Target, a Sporosarcina protein of the protease inhibitor I9 family (possibly one domain of it): MKPRITIGSEVDIHTLEFVQVIIEFSTPPAHILMRTSQNISVEEGNERVQKSYEDFQKELSILLKEEGYSYTILHRYTASLNGVAMELQGIAIQQLLSSQVIQGIYPNREMRIPEKPLM

Starting antibody Fv: VH: EVQLVESGAEVKKPGSSVKVSCKASGDTSSLGELSWVRQAPGQGLEWMGGIFARRGTTNYAQKFQGRVTITADESTSTAYMELSSLRSEDTAVYYCARKLKYSPDYGGAPFSLGVWGQGTTVTVSS VL: QSALTQPASVSGSLGQSVTISCTGSSSDVGGYLFVSWYQQHPGKAPNLMIYDTNRASGVSNRFSGSKSGNTASLTISGLQAEDEADYYCSSFGNNLSWVFGGGTKLTVL

In silico complex, binder last:
Amino acid sequence: MKPRITIGSEVDIHTLEFVQVIIEFSTPPAHILMRTSQNISVEEGNERVQKSYEDFQKELSILLKEEGYSYTILHRYTASLNGVAMELQGIAIQQLLSSQVIQGIYPNREMRIPEKPLM
Amino acid sequence: EVQLVESGAEVKKPGSSVKVSCKASGDTSSLGELSWVRQAPGQGLEWMGGIFARRGTTNYAQKFQGRVTITADESTSTAYMELSSLRSEDTAVYYCARKLKYSPDYGGAPFSLGVWGQGTTVTVSS
Amino acid sequence: QSALTQPASVSGSLGQSVTISCTGSSSDVGGYLFVSWYQQHPGKAPNLMIYDTNRASGVSNRFSGSKSGNTASLTISGLQAEDEADYYCSSFGNNLSWVFGGGTKLTVL
């Protein structure tokens, strides 16, 4: 059985320590939506991106908060990827594998080049 | 007070299916993350699969992939495990068990099954 | 491969101590597996005793859990007759599923 969500090999999902990760959403940034979908305006693209963030926040309540896990959203990305930088315990990342919004989870490193394309 | 109550014992013929229920009661209305674990007579515990009830997300042990189906009905706080194509070696006690929620104030309990049903005996014989 | 290995049986005399081991396979994250311990008396459901290295609520301080590398250990001190039971370790595996050890029968002499 293979997971539906990509987890970068350096992400430690077994630690009680807080780690910082980049969460990539399945919904692409608006400029990608406009290139891959006919008749999508910039406003419609932005609305889909905003909806994905709202859906993500609802999932965090269900998967993390209600299950006793703490988290902090550090930064939101909407340009080169649609996603967030986030801080949480490594063990909490396993809860996110039940997400319907997340496509990938990677370490938060400014100089790191992902081994797989984010898009 | 009992927190997980399973359905009654079953006697089944080879080739048939069985569906065991697990109802949560008490202060919680949510099933949370619930697993099914079986134990053949004189044998150890064997994890079959689990469900995150609020999302309906399932994960099955490879041994049971294709024969087991786990579902949940949050409106009745009841989970179900259905095992098809029964054979005599499927004779076992079938437990449901709920993962404890993480709590930093009590040292945390991730990845532990803290609440167990009483078990459902399923006997497969001709 | 991903199985947790326990001795099939251990024994100890009343008042003595016994240690039950649980050894998992290595992973990229090494010895960070969270191991829980369950006690099961005949005809009863398993009962959570230890999660990682902490006692579950209501569990006697005669039970302690420890971990070193890929091996978790359950130590029972001051053995009593009611400690005679089967003991299982479990962990959440790298394939995002639960795994149980084969179980250890503790006999109190």
């Amino acid at each position: 059985m293979k997971p539906r969500i990509t987890i970068g090999s350096e992400v430690d999902i077994h630690t009680l320590e807080f780690v910082q990760v980049i969460i990539e959403f399945s919904t692409p940034p608006a400029h990608i939506l406009m290139r891959t979908s006919q008749n999508i305006s910039v406003e419609e693209g932005n609305e889909r991106v905003q909806k994905s963030y709202e859906d993500f926040q609802k999932e965090l309540s269900i998967l993390l908060k209600e299950e006793g896990y703490s988290y902090t959203i550090l930064h939101r990305y909407t340009a080169s990827l649609n996603g967030v930088a986030m801080e949480l315990q490594g063990i909490a990342i396993q809860q996110l594998l039940s997400s319907q919004v997340i496509q990938g989870i990677y370490p938060n490193r400014e100089m790191r080049i992902p081994e797989k394309p984010l898009m | 007070e009992v927190q997980l109550v399973e359905s009654g014992a079953e006697v089944k013929k080879p080739g048939s299916s069985v569906k065991v229920s697990c109802k949560a009661s008490g202060d919680t209305s949510s099933l949370g993350e619930l697993s099914w674990v079986r134990q053949a007579p004189g044998q150890g515990l064997e994890w079959m699969g689990g469900i995150f009830a609020r999302r309906g997300t399932t994960n099955y042990a490879q041994k049971f992939q294709g024969r087991v189906t786990i579902t949940a009905d949050e409106s009745t706080s009841t989970a179900y495990m259905e095992l098809s194509s029964l054979r005599s070696e499927d004779t076992a006690v079938y437990y449901c068990a709920r993962k404890l929620k993480y709590s930093p104030d009590y040292g945390g309990a991730p990845f532990s099954l803290g609440v167990w049903g009483q078990g459902t005996t399923v006997t497969v014989s001709s | 491969q991903s199985a947790l290995t326990q001795p099939a049986s251990v024994s100890g005399s009343l008042g003595q101590s016994v240690t039950i081991s649980c050894t998992g396979s290595s992973s990229d994250v090494g010895g960070y597996l969270f191991v829980s311990w369950y006690q099961q008396h005949p005809g009863k459901a398993p009962n959570l005793m230890i999660y990682d290295t902490n006692r579950a609520s209501g569990v006697s301080n005669r039970f302690s859990g420890s971990k070193s590398g890929n091996t978790a250990s359950l130590t029972i001190s001051g053995l009593q007759a009611e400690d005679e039971a089967d003991y299982y370790c479990s962990s959440f595996g790298n394939n995002l599923s639960w795994v149980f050890g084969g179980g250890t029968k503790l006999t109190v002499l």

The site comprised two helical stretches of the target, Glu59 to Glu67 and Ile91 to Ser98, along with strand residue Gln89 and loop residues including Ile13, Leu16, Tyr69 and Gln100. Binder residues are marked VH or VL, and numbering is sequential along each chain. All structures and binding effects were computed, not measured.

## VH Phe52→Tyr

This mutation added a hydroxyl in CDR-H2 of the starting design, the initial reference, which could not be placed reliably on the target. With VH Tyr52, the binder was predicted to hold the target less firmly. Its placement remained uncertain, so contacts offered no explanation.

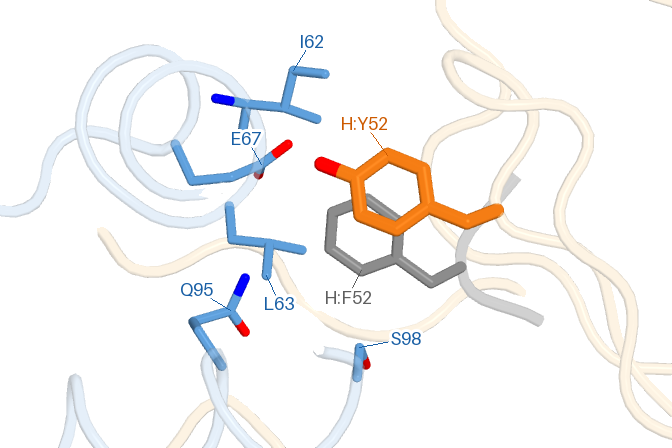
VH Phe52→Tyr, with the old side chain gray, the new one orange, and target Ile62, Leu63, Glu67, Gln95 and Ser98 blue. The close-ups each come from a single predicted structure, whose polar contacts are dashed; the text goes by what most predictions agree on, which may be fewer bonds.

## VL Phe92→Tyr

The same substitution was made in CDR-L3, where the phenylalanine's contacts were likewise unknown. Computationally, the variant bound far more favorably and became the reference. The binder now had a defined pose, although VL Tyr92 only grazed target Gln94, too little to explain so large a gain.

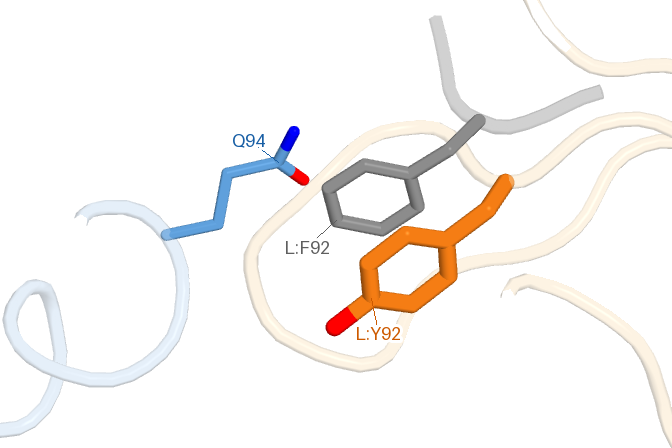
VL Phe92→Tyr with target Gln94.

## VH Arg54→Lys

In CDR-H2, VH Arg54 lay against target Ile62 and Glu66, forming a salt bridge with the latter. All told, the lysine variant was predicted to bind more weakly and was dropped. Lysine kept the bridge and the Ile62 contact but lost the packing against Glu66. Despite new hydrogen bonds elsewhere, preserving the charge was apparently insufficient.

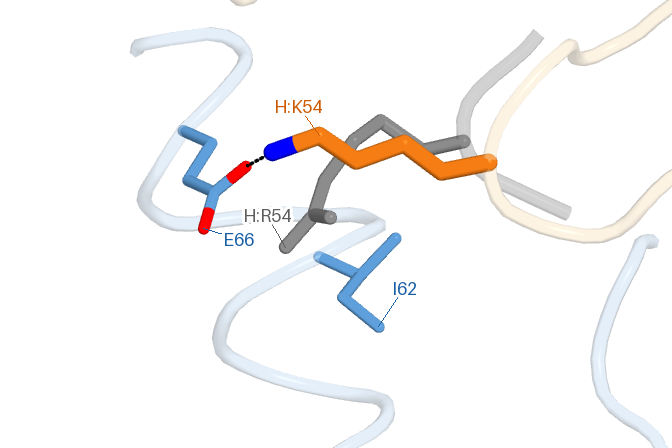
VH Arg54→Lys with target Ile62 and Glu66.

## VH Arg54→Pro

Proline next replaced the same arginine beside target Ile62 and Glu66. The mutation hurt predicted binding, and arginine stayed. Proline touched only Ile62, again suggesting that full engagement of Glu66 mattered.

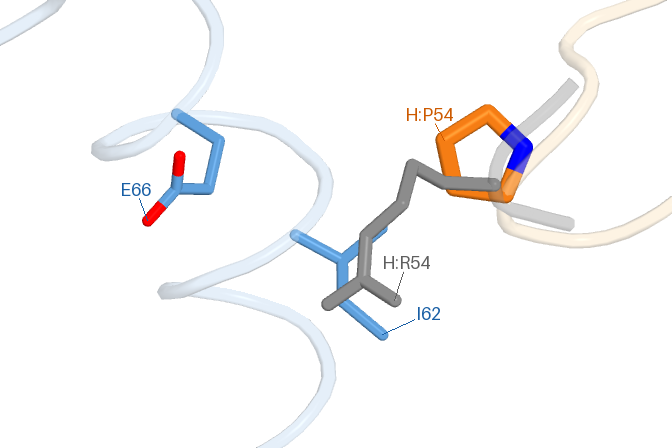
VH Arg54→Pro with target Ile62 and Glu66.

## VH Pro110→Phe

VH Pro110, in CDR-H3, lightly brushed target Tyr69 and Ile91. The computed verdict on phenylalanine was a large loss, leaving the reference unchanged. The binder could no longer be placed with confidence. Proline may have maintained the loop's shape, or the larger ring may not have fitted.

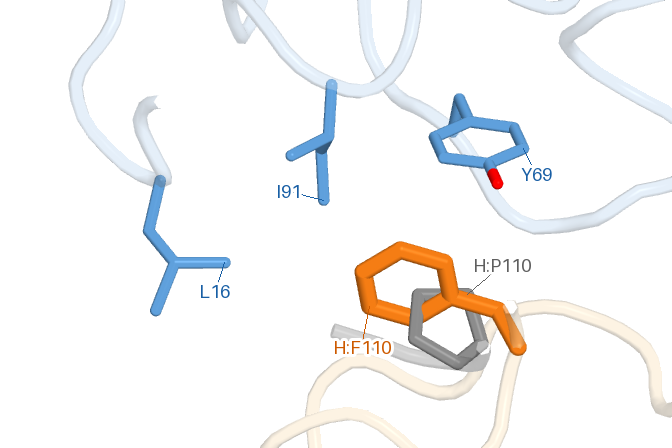
VH Pro110→Phe with target Leu16, Tyr69 and Ile91.

## VH Gly107→Pro and VL Asn94→Leu

VH Gly107 in CDR-H3 had no consistent target contact, while VL Asn94 in CDR-L3 skimmed target Gln94 and Leu97. With both mutations, the binder was predicted to hold the target more firmly, and both were carried forward.

VH Pro107 rested on target Leu16, and VL Leu94 on target Ile13 and Gln94. Among other rearrangements, VH Lys99 gained a hydrogen bond to target Gln95. Added nonpolar contact or a stiffer loop could have helped, but neither mutation was tested alone.

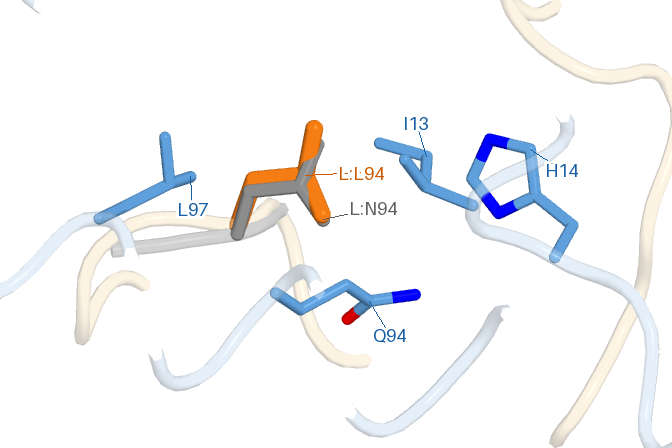
VL Asn94→Leu with target Ile13, His14, Gln94 and Leu97.

## VH Arg55→Leu

VH Arg55 in CDR-H2 contacted target Glu59, Ile62 and Gln100, with a salt bridge to Glu59. Computationally, the leucine variant compared favorably with the reference and replaced it.

Leucine gave up the bridge and lay against target Glu59, Ile62 and Leu63. Nearby, VH Phe52 reached target Ser98 and VH Thr57 hydrogen-bonded to target Gln100, though some contacts in other loops lapsed. The target's Ile62–Leu63 patch probably suited a nonpolar partner better.

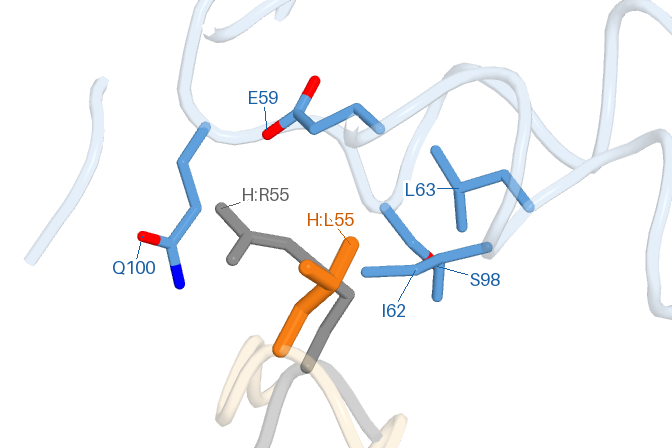
VH Arg55→Leu with target Glu59, Ile62, Leu63, Ser98 and Gln100.

## VH Tyr102→Asp

In CDR-H3, VH Tyr102 nestled against target Gly68, Tyr69 and Ile91 and hydrogen-bonded to Gln89. Overall, the aspartate variant was predicted to bind far more weakly and was set aside. Aspartate touched target Tyr69 and made a backbone hydrogen bond with Glu67, but the pose shifted. Losing the ring probably mattered, perhaps compounded by negative charge near an acidic stretch.

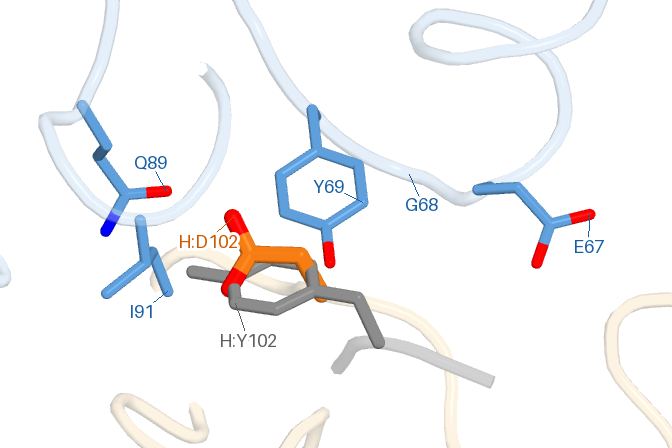
VH Tyr102→Asp with target Glu67, Gly68, Tyr69, Gln89 and Ile91.

## VH Tyr102→Trp

A larger aromatic side chain replaced the tyrosine that spanned target Gly68, Tyr69, Gln89 and Ile91. This hurt modelled binding and was not kept. Tryptophan still covered Gly68 and Tyr69 but missed Ile91 and the hydrogen bond to Gln89, so aromaticity seemed to supply only part of tyrosine's contribution.

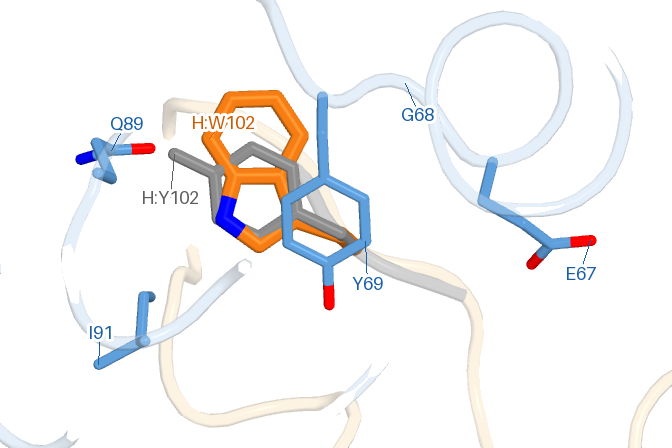
VH Tyr102→Trp with target Gly68, Tyr69, Gln89 and Ile91.

## VH Leu55→Val

VH Leu55 sat against target Glu59, Ile62 and Leu63. The computed verdict on valine was a gain, making this variant the reference. Valine retained Ile62 and Leu63 while exchanging Glu59 for target Gln100. Its shorter, β-branched side chain may have fitted the nonpolar patch more neatly.

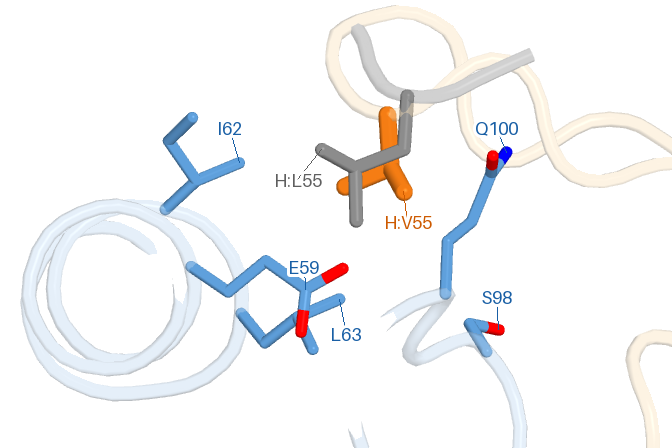
VH Leu55→Val with target Glu59, Ile62, Leu63 and Gln100.

## VH Gly56→Ile

VH Gly56 in CDR-H2 made only glancing contact with target Gln100. With isoleucine, the binder was predicted to hold the target about as firmly, and the reference stood. The new residue's backbone hydrogen-bonded to Gln100, while VH Val55 lost its contact there. The two effects may have cancelled.

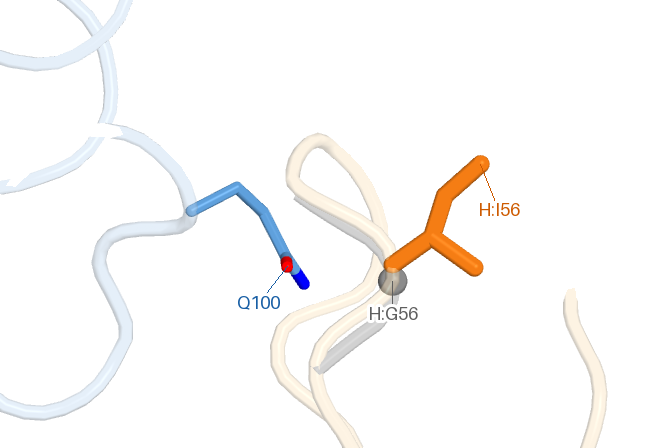
VH Gly56→Ile with target Gln100.

## VH Arg98→Tyr

At the base of CDR-H3, VH Arg98 scarcely reached target Glu67. Computationally, the tyrosine variant compared very unfavorably with the reference and was dropped. Tyrosine found no stable target contact, and the binder shifted, losing CDR-H2 contacts with target Ile62, Leu63 and Ser98, although VH Lys99 gained a salt bridge to target Glu67. Arginine probably acted indirectly by supporting the loops.

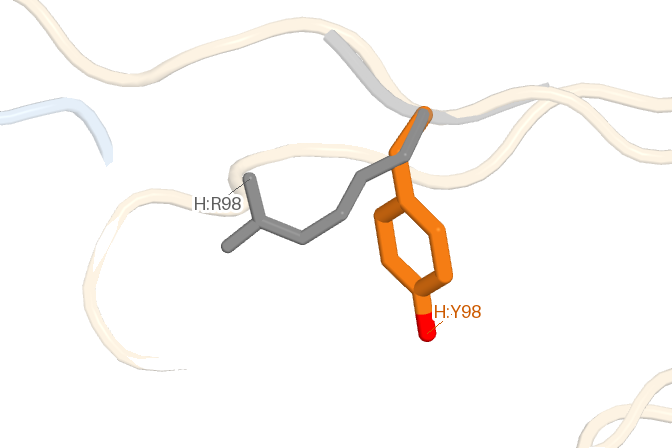
VH Arg98→Tyr, with the old binder overlaid on the new pose and no target residue close enough to draw.

## VH Tyr102→Leu

In the current reference, VH Tyr102 contacted target Gly68, Tyr69, Gln89 and Ile91, with hydrogen bonds to Gln89 and, backbone to backbone, Glu67. All told, the leucine variant was predicted to bind much more weakly, so tyrosine remained. Leucine preserved the backbone bond and the Gly68 and Tyr69 contacts, pointing to the loss of Gln89 and Ile91 as the likely cost.

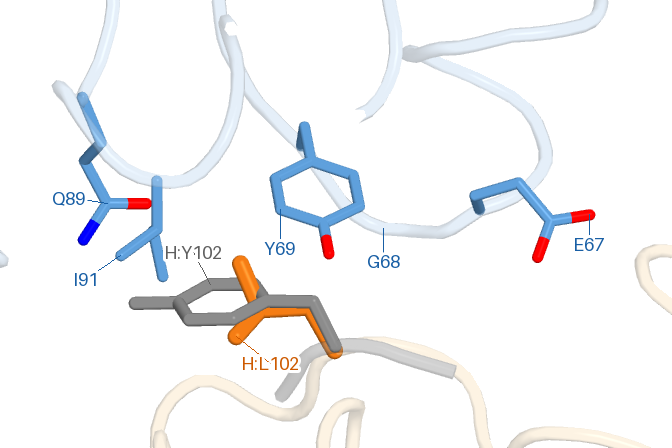
VH Tyr102→Leu with target Glu67, Gly68, Tyr69, Gln89 and Ile91.

## VH Glu33→Asp and VL Leu94→Asn

VH Glu33 in CDR-H1 grazed target Gln95, and VL Leu94 rested on target Ile13 and Gln94. Together, the mutations neither helped nor hurt predicted binding appreciably, and neither was adopted. VH Asp33 had no lasting target contact, while VL Asn94 brushed target Ile13 and His14. The leucine may have been dispensable, unless the aspartate offset its loss.

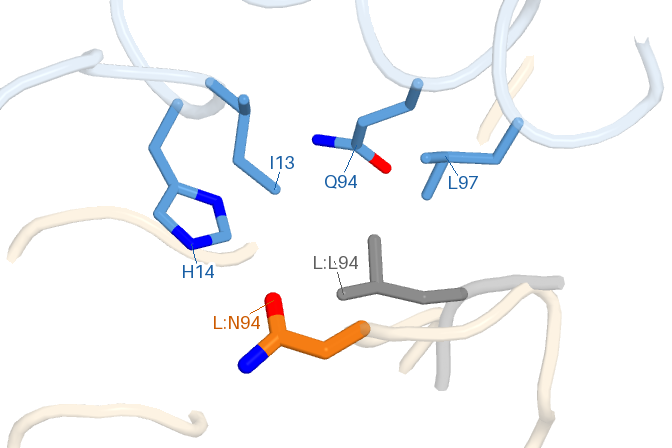
VL Leu94→Asn with target Ile13, His14, Gln94 and Leu97.

## VH Tyr102→Gly

This mutation removed the side chain that reached from target Gly68 and Tyr69 to Gln89 and Ile91. The computed verdict was a large loss, and the reference was retained. Glycine made only marginal contact with target Glu67, and the pose moved, costing CDR-H2 contacts too. The tyrosine appeared to help orient the whole binder.

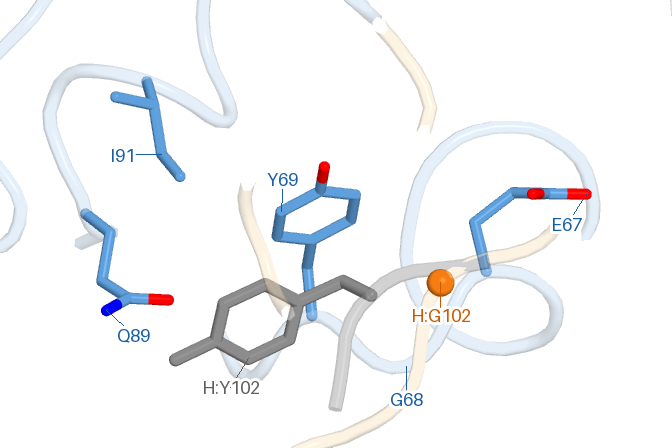
VH Tyr102→Gly with target Glu67, Gly68, Tyr69, Gln89 and Ile91.

## VH Lys101→Asn

VH Lys101 in CDR-H3 lay along target Glu67 and hydrogen-bonded to the backbone of Glu66. With asparagine, the binder was predicted to hold the target less firmly, and lysine was kept. Asparagine hardly reached either glutamate, suggesting that this acidic stretch preferred a long, positive side chain.

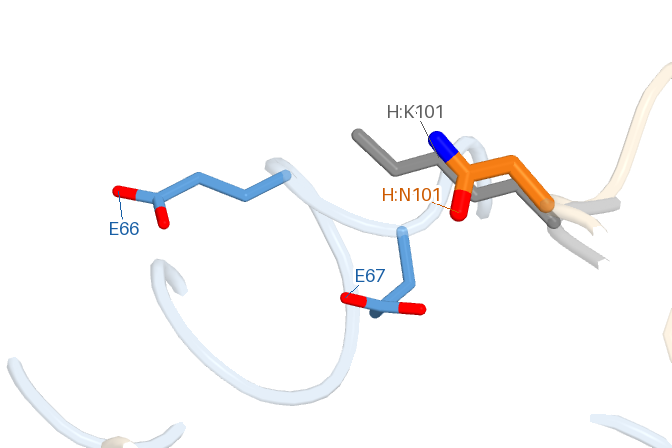
VH Lys101→Asn with target Glu66 and Glu67.

## VH Asn59→Ile

VH Asn59 in CDR-H2 lightly touched target Met1. Computationally, the isoleucine variant bound less favorably than the reference and was not adopted. Isoleucine met target Lys2, but VH Phe52 lost target Ser98 and VH Val55 lost target Gln100. The new packing, even with a backbone hydrogen bond from VH Gly56 to Gln100, apparently did not compensate.

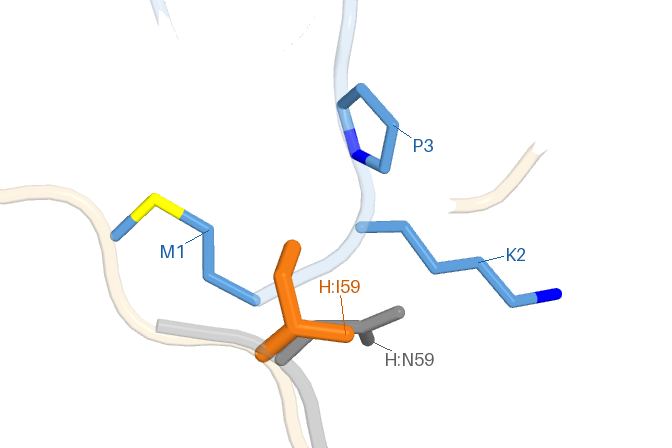
VH Asn59→Ile with target Met1, Lys2 and Pro3.

## What the predictions favored

The best design overall: VH: EVQLVESGAEVKKPGSSVKVSCKASGDTSSLGELSWVRQAPGQGLEWMGGIFARVGTTNYAQKFQGRVTITADESTSTAYMELSSLRSEDTAVYYCARKLKYSPDYPGAPFSLGVWGQGTTVTVSS VL: QSALTQPASVSGSLGQSVTISCTGSSSDVGGYLFVSWYQQHPGKAPNLMIYDTNRASGVSNRFSGSKSGNTASLTISGLQAEDEADYYCSSYGLNLSWVFGGGTKLTVL

It carried VH Arg55→Val, VH Gly107→Pro, VL Phe92→Tyr and VL Asn94→Leu. It was predicted to bind far better than the start, with a confidently modelled interface.

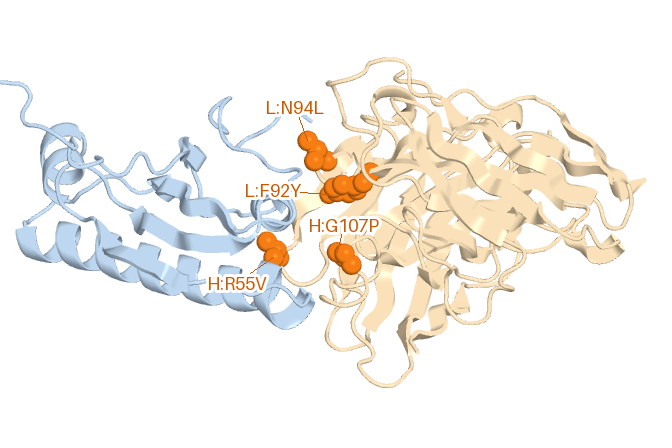
The final complex, with the target pale blue, the binder pale orange and side chains that differ from the start as orange spheres.

CDR-H3 and CDR-H2 carried most of the interface. In CDR-H3, the predictions favored VH Tyr102, whose ring and hydroxyl suited the surface formed by target Gly68, Tyr69, Gln89 and Ile91. In CDR-H2, they favored compact, nonpolar VH Val55 beside VH Phe52 on target Ile62 and Leu63. Long, basic VH Arg54 and VH Lys101 were preferred against target Glu66 and Glu67, while VH Thr57 and VH Lys99, never varied, supplied further hydrogen bonds.

The predictions also favored VL Tyr92, despite its sparse contact, and the pairing of VH Pro107 with VL Leu94 near target Leu16 and Ile13, though the leucine's own value remained uncertain. They argued against replacing VH Tyr102, even with tryptophan, and against shortening VH Arg54 or VH Lys101. They strongly disfavored the aromatic replacements at VH Arg98 and VH Pro110, where light contact with the target did not mean freedom to mutate.